Researcher: The target is a DUF3081 family protein from Vibrio: MSYKIDPNDIQHTYDLVMSRGIPTEHGRVLDGVEARVDCGDYEVYLRGYGAQVKMRGHNSYHVDYAEQALRDDFLRRVAAMAK

The starting antibody Fv is: VH: EVQLQESGPSLVKPSQTLSLTCSVTGDSVYYFLWSWIRKFPGNKLEYMGYIYSEEDKYYHPSLKSRISITRDTSKNQYYLQLNSVTTEDTATYYCARELLEYWGQGTSVTVSS VL: DIVLTQSPATLSVTPGDSVSLSCRASQSDDATVHWYQQKSHESPRLLIKYVPYSTSGIPSRFSGSGSGTDFTLSINSVETEDFGMYFCQQLDPLVLTFGGGTKLEIK

This is the structural model for those sequences.
């Protein structure tokens, strides 16, 4: 079954990586998770471990991934970082 | 635990290319941001650059014309190549992960005729 | 470009003294600094990440403070193991830069 992430964790991790990550051309990176500033119409853009998530508002998020296992691993890492 | 170890020549002649290897255990070089830093005689540190992915690398502007950072995920290693070295490139070279919380032991490189 | 100026260049103290090391940025932005300790013949060690937060395993006598252009590393009651070089580093989105260092040595 697909892992269901709390949207608040997506936001918290984005804020964490933007405040504590190493600056890159497109954002910041912390613990292998990249927070991107080129969000377009989204407010949050995170990527890493073969997956990415973009979020608009608090409930409208979309995940791109190469494989289901990578999706779930990435989202669990995002959630763990938010705590 | 994450461990990093630098390897490569200790002596390089001017105008040659310096090539160093960082061997990583405990983490995959594919997923993290990996840095090269050097310390000159006189205790000045310079952040040389990083590799995060093939499309996301950073090189210090003063080095941009002659530096290359690459990785090999199958060997879990990443590399520094510095072309056209001069005696001013004599330094101790360190590899490090992301926020520089894990550093290699450093490798001393002398550029001399 | 941001230049980090550390002062003093050398600080001679007796074990037990409390000291402050200065790191000043040439221009203000919202970035903060990290502090590293480097003892002779060792690799640098991260002490303070994102002033004021300590990294795991760092003695409580080390603390960081400051914002804007002015940052300080404080060492309360210096111990003999604390002698060595101290560097600040700013995470600037354009340039990752180090200060020139402060040498903490026994008086």
């Amino acid at each position: 079954m697909s892992y269901k992430i709390d949207p608040n964790d997506i936001q918290h991790t984005y804020d964490l990586v933007m405040s504590r990550g190493i600056p890159t051309e497109h954002g910041r990176v912390l613990d292998g998770v990249e927070a991107r500033v080129d969000c377009g119409d989204y407010e949050v853009y995170l990527r890493g471990y073969g997956a990415q998530v973009k979020m608009r508002g608090h409930n409208s998020y979309h995940v791109d991934y190469a494989e289901q296992a990578l999706r779930d691993d990435f989202l669990r890492r995002v959630a763990a970082m938010a705590k | 635990e994450v461990q990093l170890q630098e390897s490569g020549p200790s002596l390089v002649k001017p105008s040659q290319t310096l090539s160093l290897t960082c061997s990583v255990t405990g983490d995959s070089v594919y997923y993290f941001l990996w840095s090269w830093i050097r310390k000159f005689p006189g205790n000045k540190l310079e952040y040389m650059g990083y590799i995060y992915s093939e499309e996301d690398k950073y090189y210090h502007p003063s080095l941009k014309s002659r530096i290359s950072i690459t990785r090999d995920t199958s060997k879990n290693q990443y590399y520094l190549q510095l072309n056209s070295v001069t005696t001013e490139d004599t330094a101790t070279y360190y590899c490090a992960r992301e926020l520089l919380e894990y550093w290699g032991q450093g490798t001393s490189v002398t550029v001399s005729s | 470009d941001i230049v980090l100026t550390q002062s003093p260049a050398t600080l001679s103290v007796t074990p037990g003294d409390s000291v402050s090391l200065s790191c000043r940025a040439s221009q203000s932005d919202d970035a903060t600094v990290h502090w590293y300790q480097q003892k002779s013949h060792e690799s640098p060690r991260l002490l303070i990440k994102y002033v004021p937060y300590s990294t795991s395993g760092i003695p409580s006598r080390f603390s960081g403070s400051g914002s804007g252009t002015d940052f300080t590393l404080s060492i309360n009651s210096v111990e003999t193991e604390d002698f060595g070089m101290y560097f600040c580093q700013q995470l600037d989105p354009l340039v990752l830069t180090f200060g020139g260092g402060t040498k903490l040595e026994i008086k």

Modeller: All structures and binding outcomes here are predicted, not measured.

Researcher: Numbering sequentially along each chain, take VH Glu98Asp in CDR-H3. The glutamate hydrogen-bonds to the backbone of target Asp31 and Gly32, despite sharing Asp31's charge. Would this variant bind better or worse than the start, our reference?

Modeller: Worse, by prediction. No reliable pose emerges, but the shorter aspartate may fail to reach that backbone.

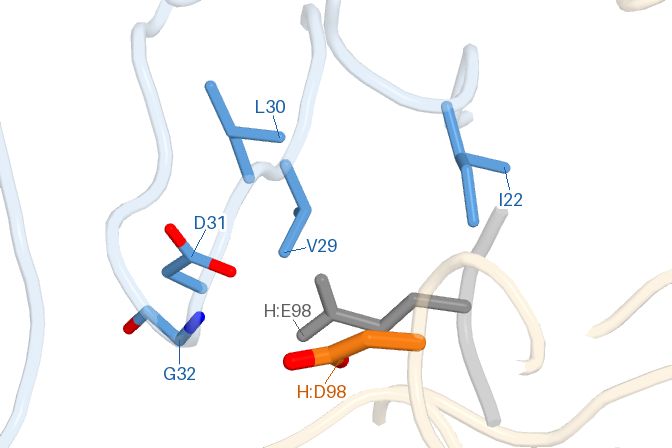
VH Glu98Asp by target Asp31 and Gly32, with the old side chain gray, the new orange and target residues blue. The close-ups each come from a single predicted structure, whose polar contacts are dashed; the discussion ignores those that don't recur across predictions.

Researcher: In CDR-H1, VH Tyr31Val and Phe32Ile replace rings resting on target Tyr49 and on target Asp31 and Gly32, respectively. What is the predicted effect?

Modeller: Decline. The binder's placement becomes uncertain. Branched side chains may replace flat rings poorly here, though neither edit can be blamed alone.

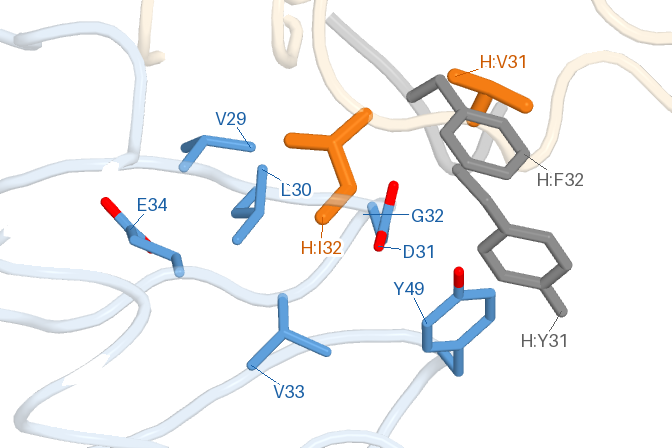
VH Tyr31Val and Phe32Ile overlaid on the reference pose, near target Asp31, Gly32 and Tyr49.

Researcher: VL Pro93Ser changes a CDR-L3 proline lying against target Pro23. Would the binder hold on more firmly?

Modeller: Yes, far more firmly in the prediction, and this becomes the reference. Serine only grazes Pro23, but VH Tyr30 now meets target Tyr49, the VH Phe32 backbone hydrogen-bonds to that tyrosine, and VH Tyr52 replaces Phe32 against target Gly32. Removing proline's constraint may let the whole Fv settle differently.

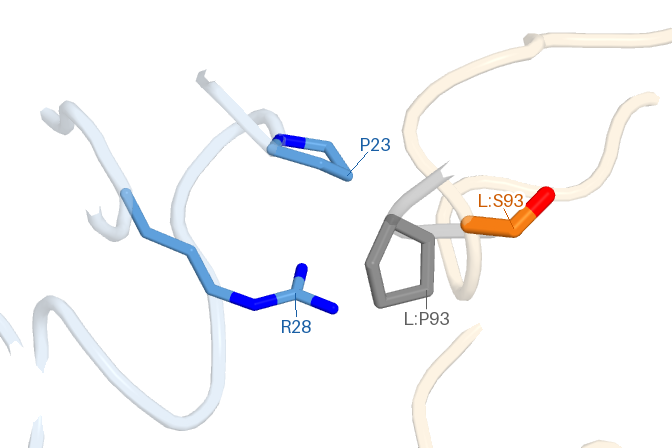
VL Pro93Ser beside target Pro23 and Arg28.

Researcher: VL Tyr53Glu replaces a CDR-L2 tyrosine that just brushes target Arg20. Better or worse than the reference?

Modeller: Predicted to be better, so the edit is carried forward. Glutamate forms a salt bridge with Arg20, on a target helix, and that charge pairing probably outweighs the ring's glancing contact.

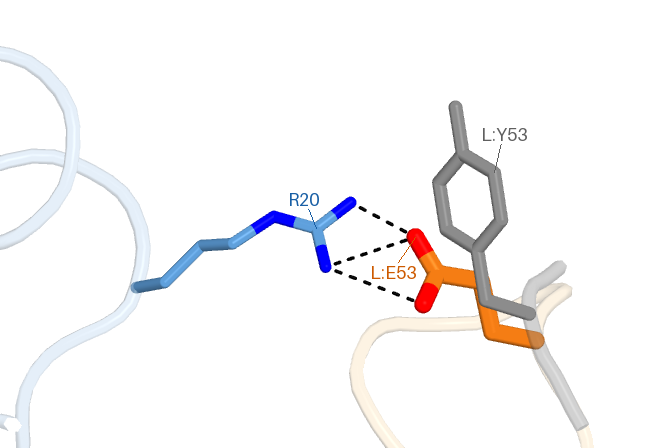
VL Tyr53Glu with target Arg20.

Researcher: Consider VH Glu98Asp on this new reference, where glutamate touches target Val29, Leu30 and Asp31 and bonds to the Asp31 and Gly32 backbone. A verdict on the expected effect?

Modeller: Decline, and a large one. Aspartate loses the packing and hydrogen bonds but stays near Asp31's negative charge, and contacts with target Ile22 and Thr24 drop away elsewhere. One carbon shorter, it seems to keep the repulsion without the compensation.

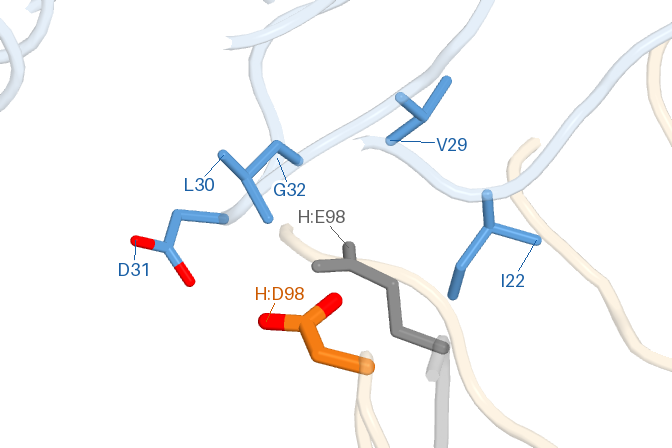
VH Glu98Asp among target Val29, Leu30, Asp31 and Gly32.

Researcher: VH Asp56Val, in CDR-H2, removes a negative charge close to target Glu34. Would the grip be firmer?

Modeller: No, it is modelled as about the same, and the reference stands. Valine lies against target Thr24, while VH Tyr50 shifts from there to target Ile22 and Pro23, and VL Leu96 leaves Ile22. The gains and losses may cancel.

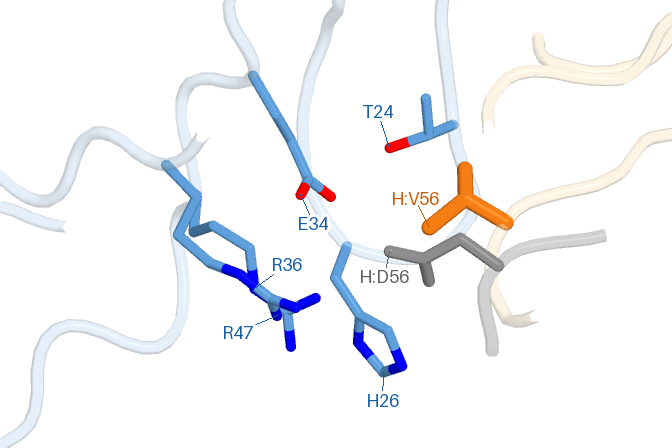
VH Asp56Val near target Thr24, His26 and Glu34.

Researcher: VL Ser93Leu enlarges the residue skimming target Pro23. Does that bind better or worse?

Modeller: Worse than the reference, as computed. Leucine still hardly reaches Pro23, and VH Tyr50 again trades target Thr24 for Ile22 and Pro23. These contacts don't clearly explain the drop, though the added hydrophobic bulk finds little to cover.

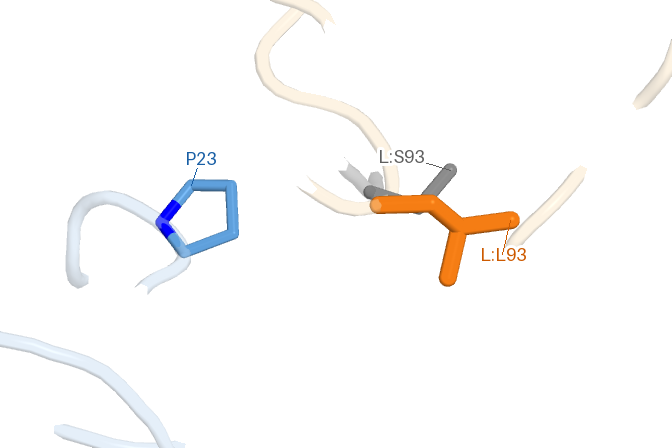
VL Ser93Leu next to target Pro23.

Researcher: VH Tyr52His alters a CDR-H2 ring that sits on target Val29, Gly32 and Glu34 and hydrogen-bonds to Gly32's backbone. The prediction?

Modeller: Decline. Histidine keeps the hydrogen bond and the Val29 and Gly32 contacts but loses Glu34, and VL Leu96 parts from target Ile22. The smaller ring probably covers this patch less fully.

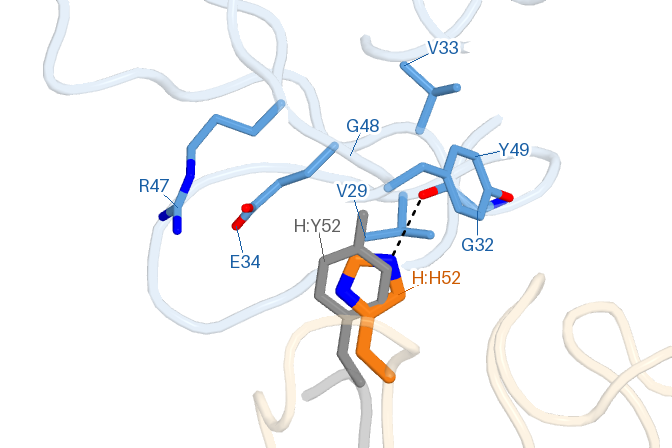
VH Tyr52His with target Val29, Gly32 and Glu34.

Researcher: VH Glu98Tyr puts a neutral ring where glutamate runs along target Val29 to Gly32, bonding to the backbone. Would the binder hold more firmly?

Modeller: No, it is expected to hold far less firmly. There is no trustworthy pose to inspect, but tyrosine may be too bulky and unable to reproduce the carboxylate's hydrogen bonds.

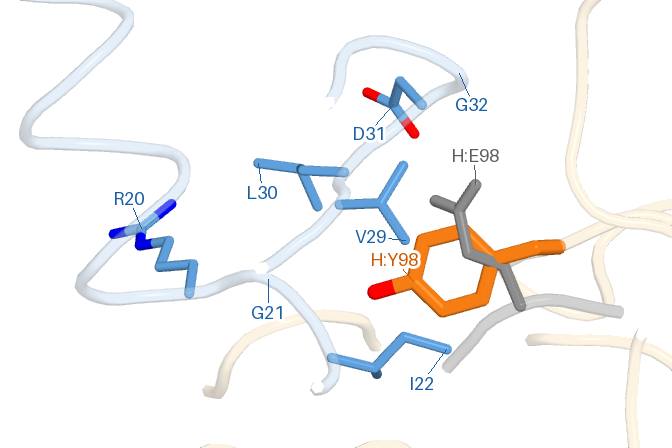
VH Glu98Tyr near target Ile22 and Val29 to Gly32.

Researcher: VH Tyr52Lys swaps the ring on target Val29, Gly32 and Glu34 for a positive charge. Better or worse than the reference?

Modeller: Far worse in the prediction. Lysine retains only Val29, with no hydrogen bond to Gly32 and no salt bridge to Glu34. Some packing on target Thr24 and Asp31 also goes. Together with histidine, this suggests the site needs a broad ring.

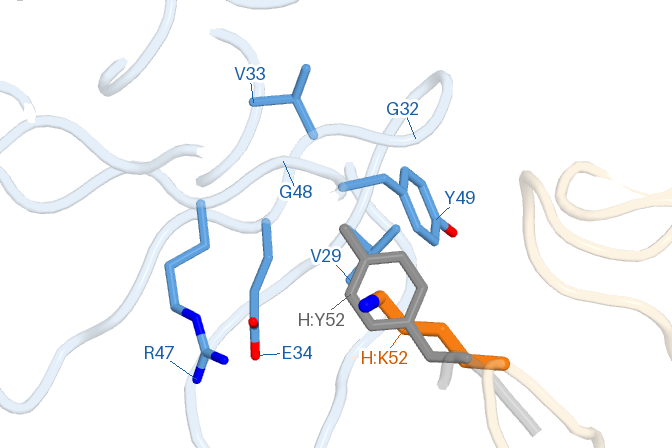
VH Tyr52Lys beside target Val29, Gly32 and Glu34.

Researcher: VL Leu94Phe changes a CDR-L3 leucine nestled against target Pro23, Thr24 and Glu25. Which word describes the modelled effect?

Modeller: Decline. Phenylalanine only brushes Thr24. Despite some new contacts elsewhere, the hydrogen bonds from VH Phe32 to target Tyr49 and from VH Tyr52 to target Gly32 disappear. The rigid ring may fit this loop poorly and shift the binder.

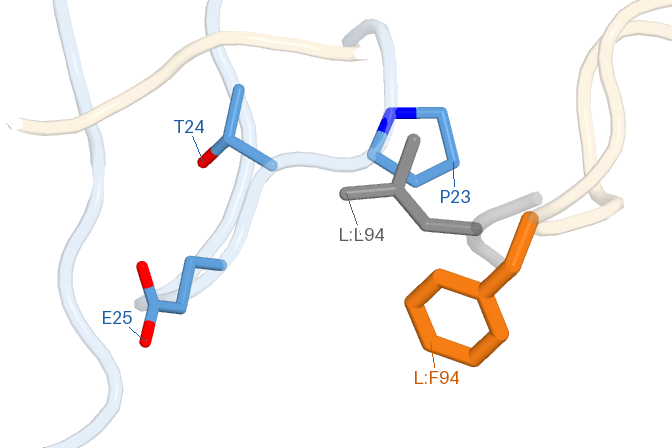
VL Leu94Phe by target Pro23, Thr24 and Glu25.

Researcher: VH Leu99Tyr replaces a CDR-H3 leucine touching target Ile22 and Leu30. Would that tighten the hold?

Modeller: No, the predicted hold is much weaker. Tyrosine keeps Leu30 but loses Ile22, as does VL Leu91, and VH Glu98 loses Leu30. VL Asp92 gains a salt bridge to target Arg28, apparently too little to offset a larger, more polar residue in this hydrophobic spot.

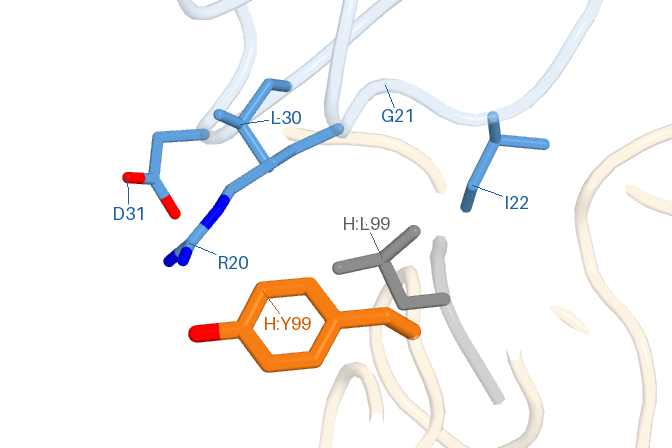
VH Leu99Tyr with target Ile22 and Leu30.

Researcher: VH Tyr31Arg comes with VL Thr32Leu in CDR-L1. The tyrosine rests on target Tyr49, while the threonine has no consistent partner. Better or worse?

Modeller: Better, by prediction, and both edits join the reference. Arginine forms a salt bridge with target Asp73, though near the positive Arg77, and leucine lies against target Arg20. VH Asp56 gains target His26, while VH Phe32 loses its hydrogen bond to Tyr49. The charge pair, the added packing or both could be responsible.

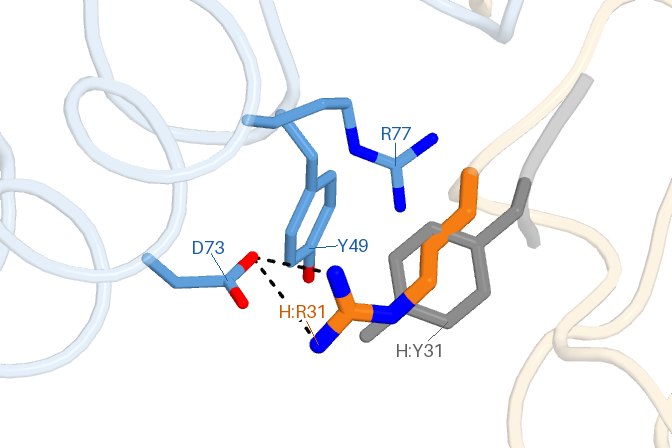
VH Tyr31Arg near target Tyr49, Asp73 and Arg77.

Researcher: VL Tyr50Asp changes a CDR-L2 tyrosine that leans on target Arg20 and hydrogen-bonds to its backbone. A verdict on the computed result?

Modeller: Decline, a steep one. Aspartate still touches Arg20 and adds a salt bridge, but the backbone bond goes, along with VH contacts to target Glu25, His26 and Val29. Tyrosine's reach probably positions the binder in a way that charge cannot.

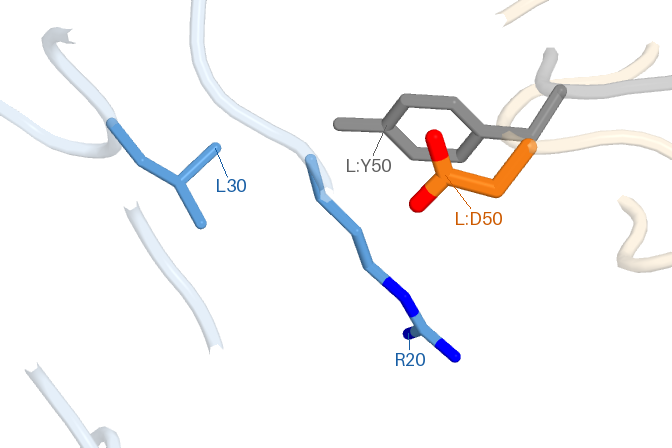
VL Tyr50Asp with target Arg20 and Leu30.

Researcher: VH Tyr50Phe is paired with VH Glu98Lys. The CDR-H2 tyrosine touches target Thr24 and bonds to Glu25's backbone, while the glutamate holds target Val29 to Gly32. Would this variant bind more firmly?

Modeller: No, far less firmly as modelled, with no dependable pose. Phenylalanine lacks the hydroxyl, and lysine cannot accept hydrogen bonds, even if its charge complements target Asp31. Either loss could matter.

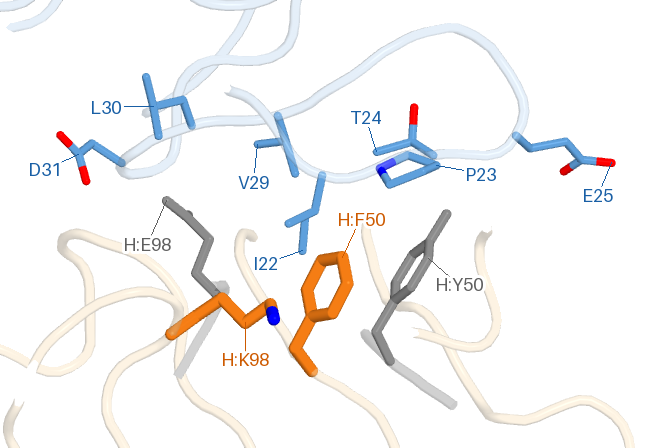
VH Tyr50Phe and Glu98Lys near target Thr24, Glu25 and Asp31.

Researcher: Which design comes out best overall?

Modeller: The one carrying VH Tyr31Arg with VL Thr32Leu, Tyr53Glu and Pro93Ser. It is predicted to bind far better than the start, with a confidently modelled interface.

Its sequence is: VH: EVQLQESGPSLVKPSQTLSLTCSVTGDSVYRFLWSWIRKFPGNKLEYMGYIYSEEDKYYHPSLKSRISITRDTSKNQYYLQLNSVTTEDTATYYCARELLEYWGQGTSVTVSS VL: DIVLTQSPATLSVTPGDSVSLSCRASQSDDALVHWYQQKSHESPRLLIKYVPESTSGIPSRFSGSGSGTDFTLSINSVETEDFGMYFCQQLDSLVLTFGGGTKLEIK

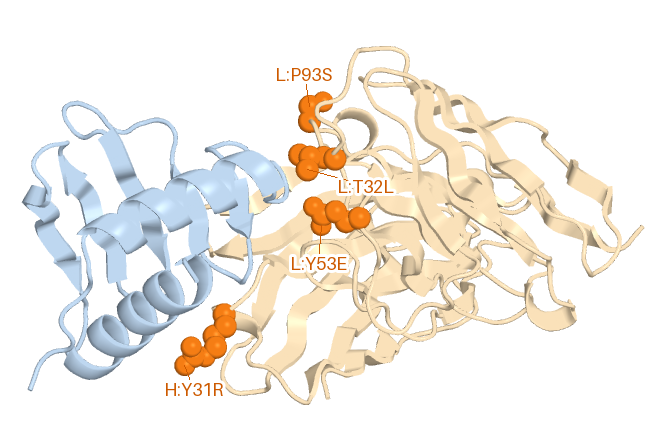
The final complex, with the target pale blue, the binder pale orange and side chains that differ from the start as orange spheres.

Researcher: What does this target want from a binder?

Modeller: The predictions favor side chains that reach its backbone while packing closely: VH Glu98 at target Asp31 and Gly32, VH Tyr52 at Gly32, and VL Tyr50 at Arg20. They favor leucine at VH 99, against target Ile22 and Leu30, and at VL 94, against target Pro23 and Thr24. Around that core, they prefer serine to proline or leucine at VL 93, and glutamate at VL 53 to pair with target Arg20. VH Arg31 and VL Leu32 are supported only as a pair.

They argue against shortening or enlarging VH Glu98, putting rings in place of VH Leu99 or VL Leu94, and trading VH Tyr52 or VL Tyr50 for a charge, even when an opposite charge lies nearby.